Editing a minibinder against a nucleotidyl transferase domain

The starting design is a 70-residue minibinder that lays its strands against a polymerase nucleotidyl transferase domain-containing protein, with further contacts from its loops and two helices. Every structure and every effect on binding described here comes from computation rather than measurement.

The target sequence: MDERVREIIKRIVEEADPDKVILFGSRAKGEGTKWSDYDICVLKSDRVKRNELEKRIYLKLFGIGVPVDIIVETMDRFEELKGNKFLIYHEIARYGRTIYEK

The starting binder: PPVRVRRTRGGATRVVVRMPGGEERVFNFPKADPDDPEDQKHLRRIEAAENMSPEEAVAELERIVRELAQ

Structure prediction before any mutation:
């Protein structure tokens, strides 16, 4: 596993205590370059204020030195939305790789 | 260009600054709330950094980081 991915996971786990973390986008598909974003979906089982938690995660990742893109969602909402091909959750479910699970 | 600003798929803003010595600095800013005037002021300042020298851009982006962390 990429050392940058390990550090990103560590900081996310410390800040958010997530149930699951999924890498998606070009890196998950094996199509990324060294400058591609780390596209990361953070899933929690409990109800959360998603925008607030996203902001806290971004703050925790200041200085990480690589481009990141963080999306927070609940497990229930993710399951509800993953079948909708017009939403990003469809891509996450189809092509995402789970990089952390509690 | 030495300062590149990009909106991510999640709505956040990424800035990469290439310094004269070849070092690249990466800033990952959270999604700006369209209804929060302070977030919108920060977003405009972040976007304006694209027109700055690398040194000016880093100084401005670091100020924004500090403001957001408060």

Binder residues T8, R9 and G10 hydrogen-bond to target D69, and R9 also reaches target I88 and E91. On the binder's third strand, V26 and N28 lie along the target stretch from G65 to V68. Binder A12 and P30 rest against target Y58, and binder V65 meets target F62.

What happens with G10→S, in the loop after the binder's first strand? The modelled interaction gets stronger. Serine keeps the backbone hydrogen bond to target D69, adds another bond to that residue and packs against target I71, although binder V26 loses touch with target P67. A small hydroxyl group plausibly suits the nearby carboxylate. S10 joins the parent sequence, the best design so far, on which each round builds.

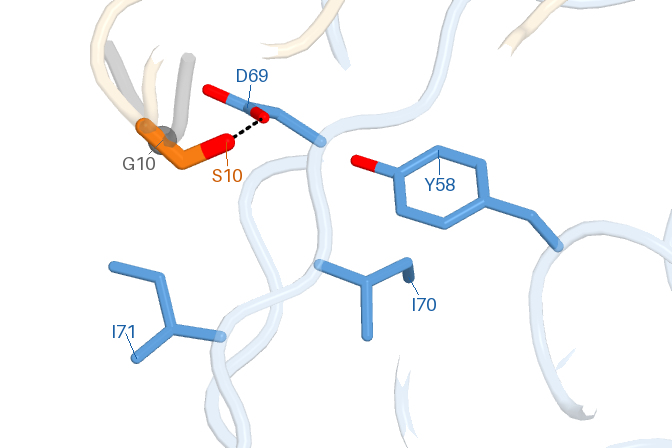
G10→S near target D69 and I71, with the old residue in gray, the new one in orange and target residues in blue. Dashes in these pictures mark polar contacts in a single prediction; some don't hold up in repeat predictions, and the text doesn't count them.

How does the first strand respond to R6→H? Predicted binding is reduced. Arginine forms a salt bridge with target D37, whereas histidine finds no lasting partner, probably because it is shorter and mostly uncharged. Binder S10 also slips off target I71. The parent sequence keeps R6.

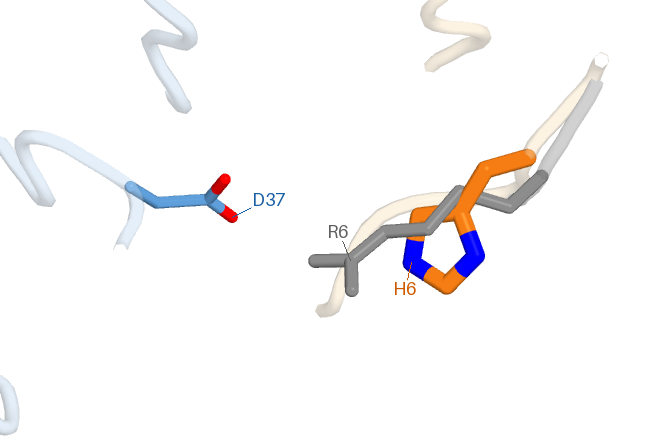
R6→H beside target D37.

What about K31→A, in the loop after the third strand? This edit is predicted to destabilize the complex. The lysine pairs with target E54, while alanine only grazes target K55, so the lost charge pair is the likely cost. K31 stays.

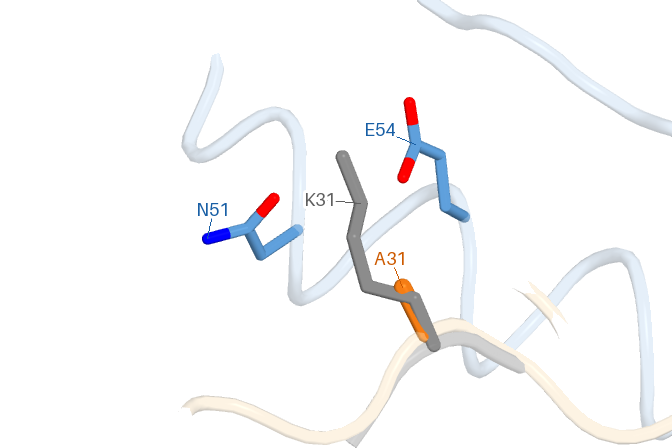
K31→A with target N51 and E54.

Suppose the third strand takes N28→E: what follows? The modelled interaction gets far weaker, and the variant cannot be placed reliably on the target. Asparagine packs against target Y58, P67 and V68 and hydrogen-bonds to the backbone of V66 and V68. Glutamate is longer, charged and unable to donate a side-chain hydrogen bond, which may explain why it is a poor substitute. N28 is retained.

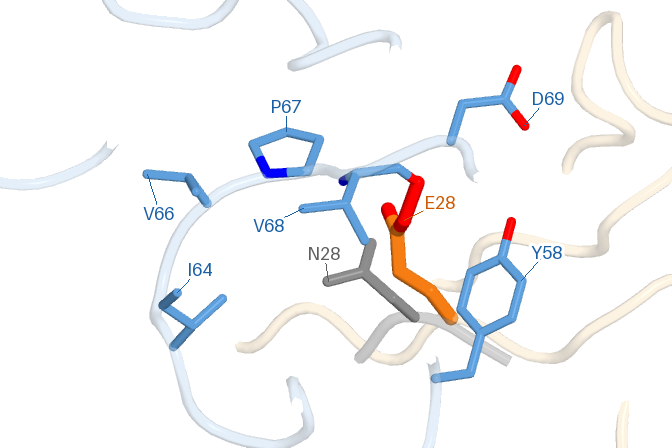
N28→E among target Y58, V66, P67 and V68.

And V26→Q, on the same strand? Predicted binding is sharply reduced, again with no trustworthy arrangement of the complex. Valine sits against target G65 and V66, where a long polar side chain presumably fits less well than a compact, strand-favoring one. The parent sequence keeps valine.

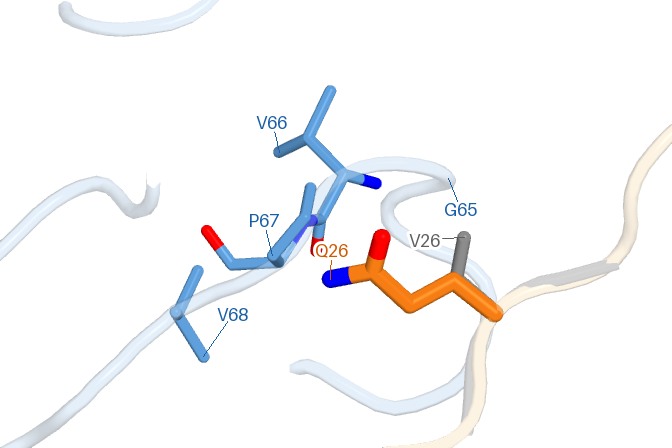
V26→Q laid onto the earlier design's pose, beside target G65, V66 and P67.

What would you expect from R9→M, in the loop beside S10? It is predicted to destabilize the complex greatly. Methionine preserves the backbone bond to target D69 and the packing against I88 but gives up the salt bridge to E91. That loss may contribute, though one substitution cannot show that the charge itself is required. R9 remains.

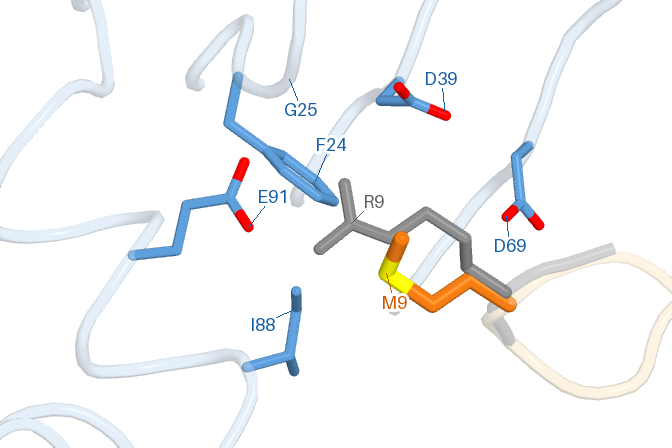
R9→M with target F24, D69, I88 and E91.

Back at binder position 31, how does K31→N fare? The modelled interaction becomes much weaker. Like alanine, asparagine loses the salt bridge to target E54 and merely brushes K55. Both rounds suggest that the lysine is useful, and it stays, but the contacts do not explain why asparagine costs more.

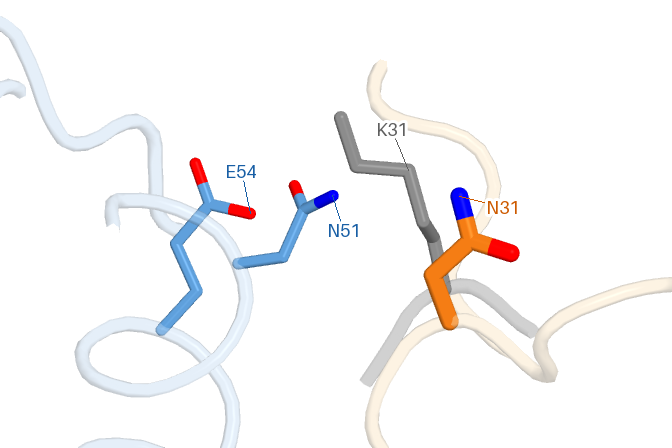
K31→N near target N51 and E54.

On the binder's second helix, what does V65→Q do? Predicted binding is improved. Glutamine packs against target F62, as valine does. Elsewhere, binder V26 regains target P67 while binder F29 loses target F62. This hints at a small shift in how the binder sits, without revealing a clear cause. Q65 is carried forward.

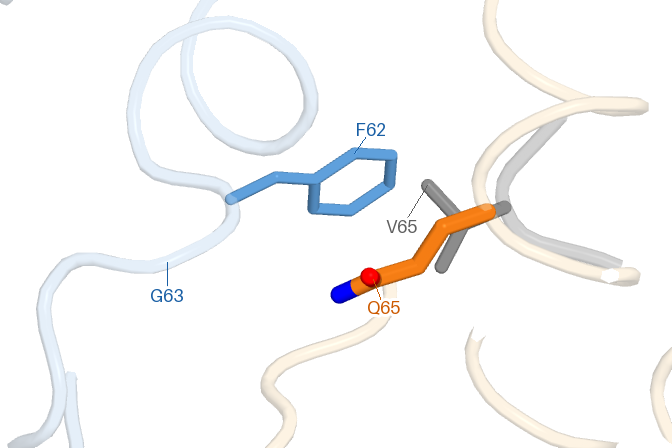
V65→Q beside target F62 and G63.

One turn along that helix, what comes of L68→W? A large destabilization of the complex is predicted. Leucine lies against target F62, whereas tryptophan settles on target K55. Binder A69 picks up target L59, and binder E24 loses target W35. The bulky ring may be nudging the whole binder out of place, and it is not kept.

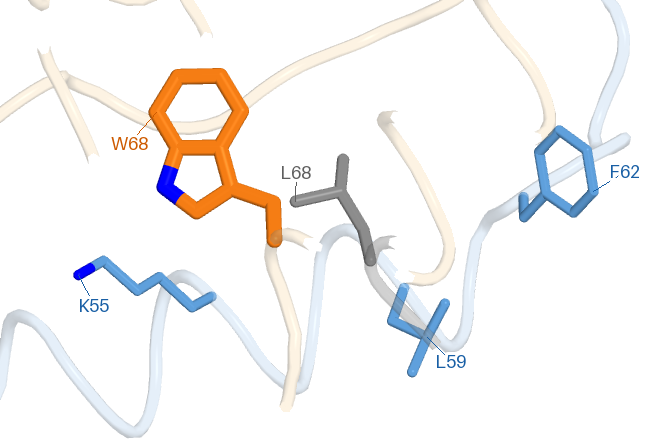
L68→W with target K55, L59 and F62.

Where does R14→V, on the second strand, take the design? The modelled interaction grows stronger. Valine gives up a salt bridge to target D37 but still packs against P67. Meanwhile binder R6 takes up D37, a pairing that comes and goes between models, and target W35 gains a hydrogen bond from binder E24 and packing from V26. The smaller side chain perhaps lets its neighbors settle closer. V14 enters the parent sequence.

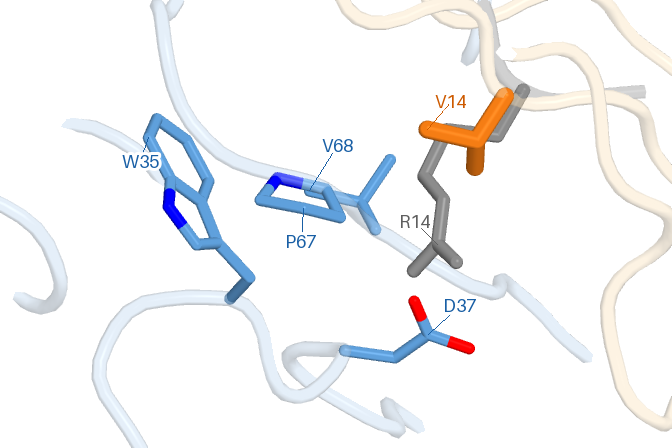
R14→V among target W35, D37 and P67.

What is the effect of H42→R, in the first helix? Predicted binding is essentially unchanged. Neither residue holds a steady contact with the target, so the added charge apparently has nothing to act on. H42 stays.

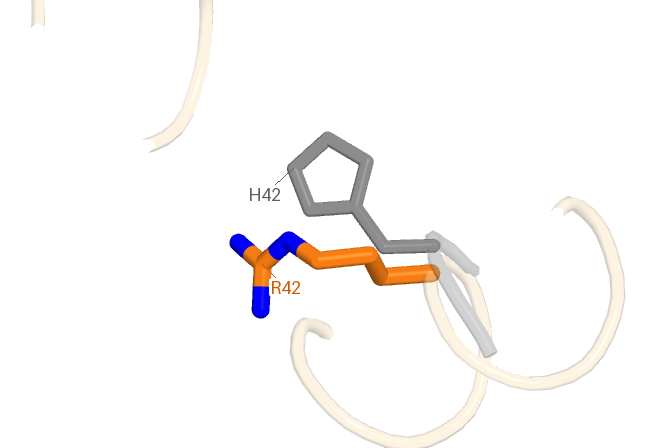
H42→R, with no target residue close enough to be drawn.

Returning to the second helix, how does L68→A compare? The modelled interaction is about as strong as before. Alanine loses the packing against target F62 and only skims L59. Leucine's contact therefore seems dispensable, which points to bulk as the trouble with tryptophan. With nothing gained, L68 remains.

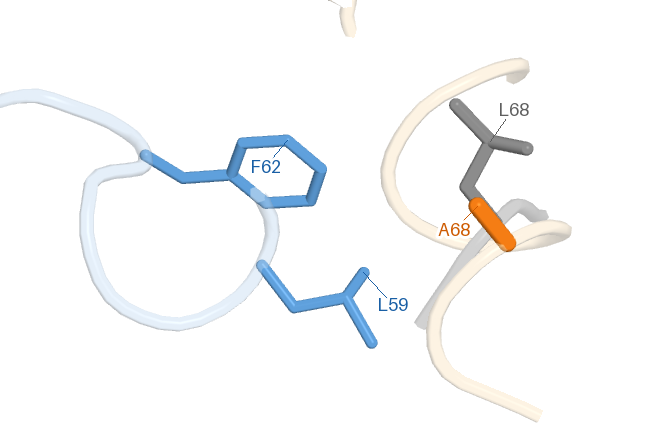
L68→A near target L59 and F62.

What does the first helix make of D39→Y? The edit is predicted neither to stabilize nor to destabilize the complex appreciably. The binder's aspartate pairs with target K55, and tyrosine has no regular partner. However, binder D36 now bridges to K55 and binder K31 to target E54, which may compensate. The parent sequence is left alone.

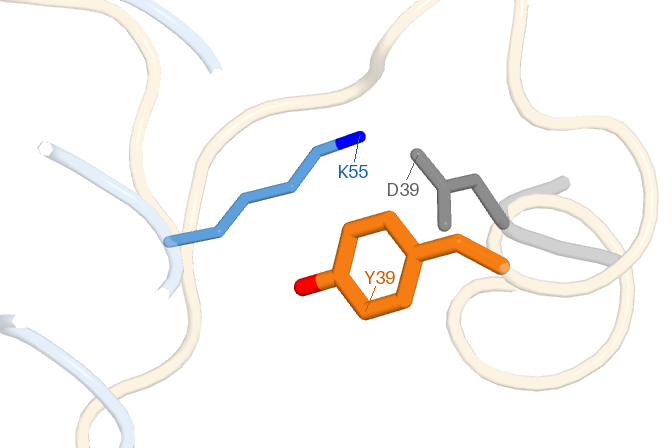
Binder D39→Y beside target K55.

How about R9→Y, back in the loop after the first strand? Predicted binding stays about level. Tyrosine keeps the backbone bond to target D69 and the packing against I88, while the E91 salt bridge disappears and binder S10 leaves target I71. Methionine lacks that bridge too, so its absence alone cannot explain the earlier drop. An aromatic ring may fill the site better, though the contacts do not show this and the parent sequence has changed in between. R9 is kept.

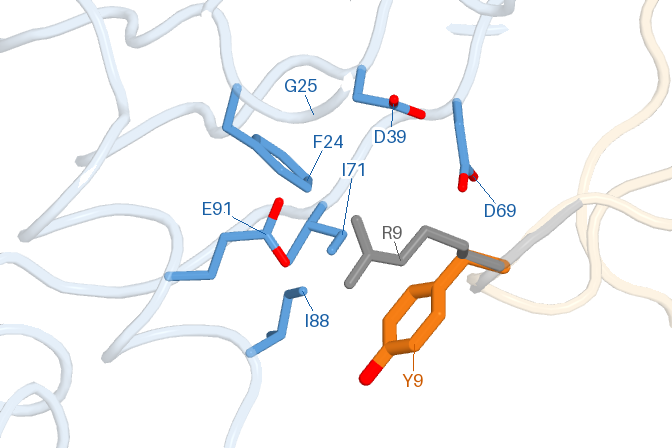
R9→Y with target F24, D69, I71, I88 and E91.

What if the first strand carries R6→P? The modelled interaction gets far weaker. Arginine here bonds to the backbone of target W35 and pairs with D37, and proline does neither. Binder S10 also loses target I71, and binder N28 loses target Y58. Proline has no backbone NH and may distort the strand, spreading the damage. R6 stays.

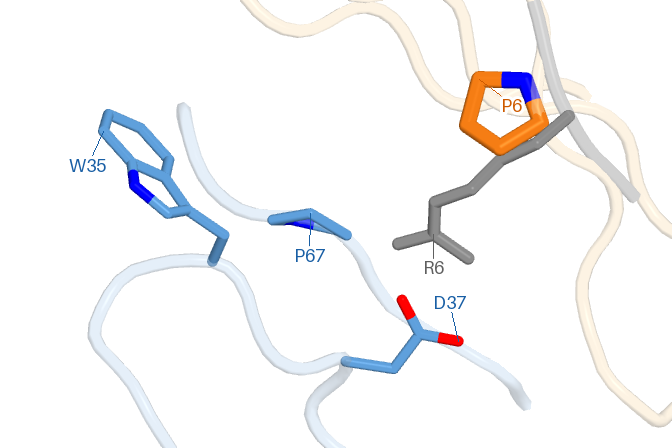
R6→P near target W35, D37 and P67.

And A69→G, near the end of the second helix? Predicted binding hardly moves. Both residues make only glancing contact with target L59, so the methyl group probably contributes little. The edit is set aside.

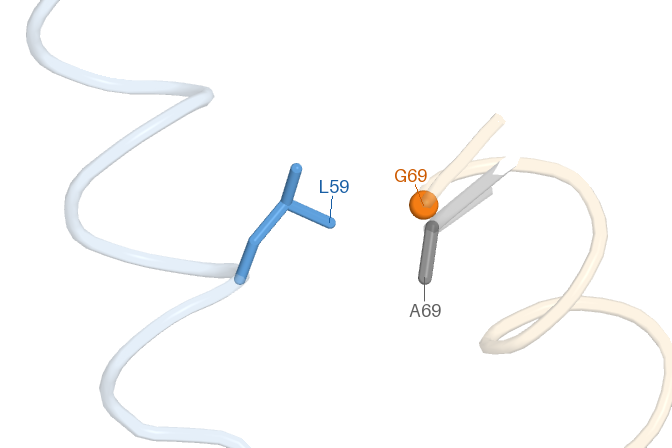
A69→G beside target L59.

The best design overall carries G10→S, R14→V and V65→Q. Its predicted binding is far better than that of the start, and its interface is modelled with confidence.

Its sequence: PPVRVRRTRSGATVVVVRMPGGEERVFNFPKADPDDPEDQKHLRRIEAAENMSPEEAVAELERIQRELAQ

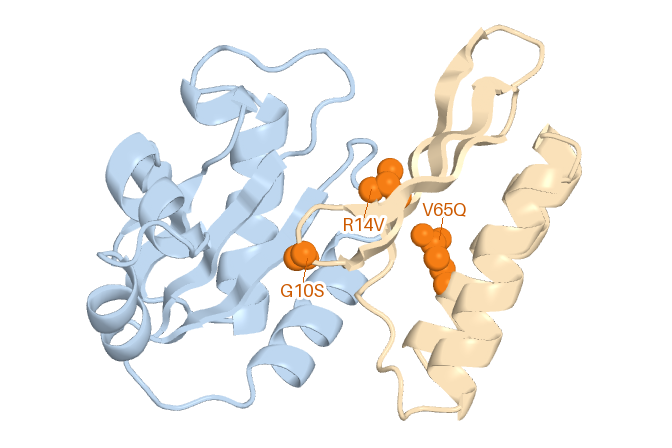
The whole final complex, with the target in pale blue, the binder in pale orange and the side chains that differ from the start as orange spheres.

So what does this target want from a binder? The predictions favor compact side chains along the target's G65 to V68 stretch: valines at binder positions 14 and 26, and an asparagine at 28 to hydrogen-bond with the backbone. They favor hydrogen bonds from binder positions 8 to 10 around target D69, including one from a serine at 10. Long, positively charged side chains are preferred at binder 6 and 31, facing target D37 and E54, while binder 9 accepts arginine or tyrosine against target I88. Beside target F62, glutamine is favored over valine at binder 65.

Binder positions 39, 42, 68 and 69 each tolerate a substitution with little predicted effect. The models argue against glutamate at 28, glutamine at 26, methionine at 9, histidine or proline at 6, a short neutral residue at 31, and the bulk of tryptophan at 68.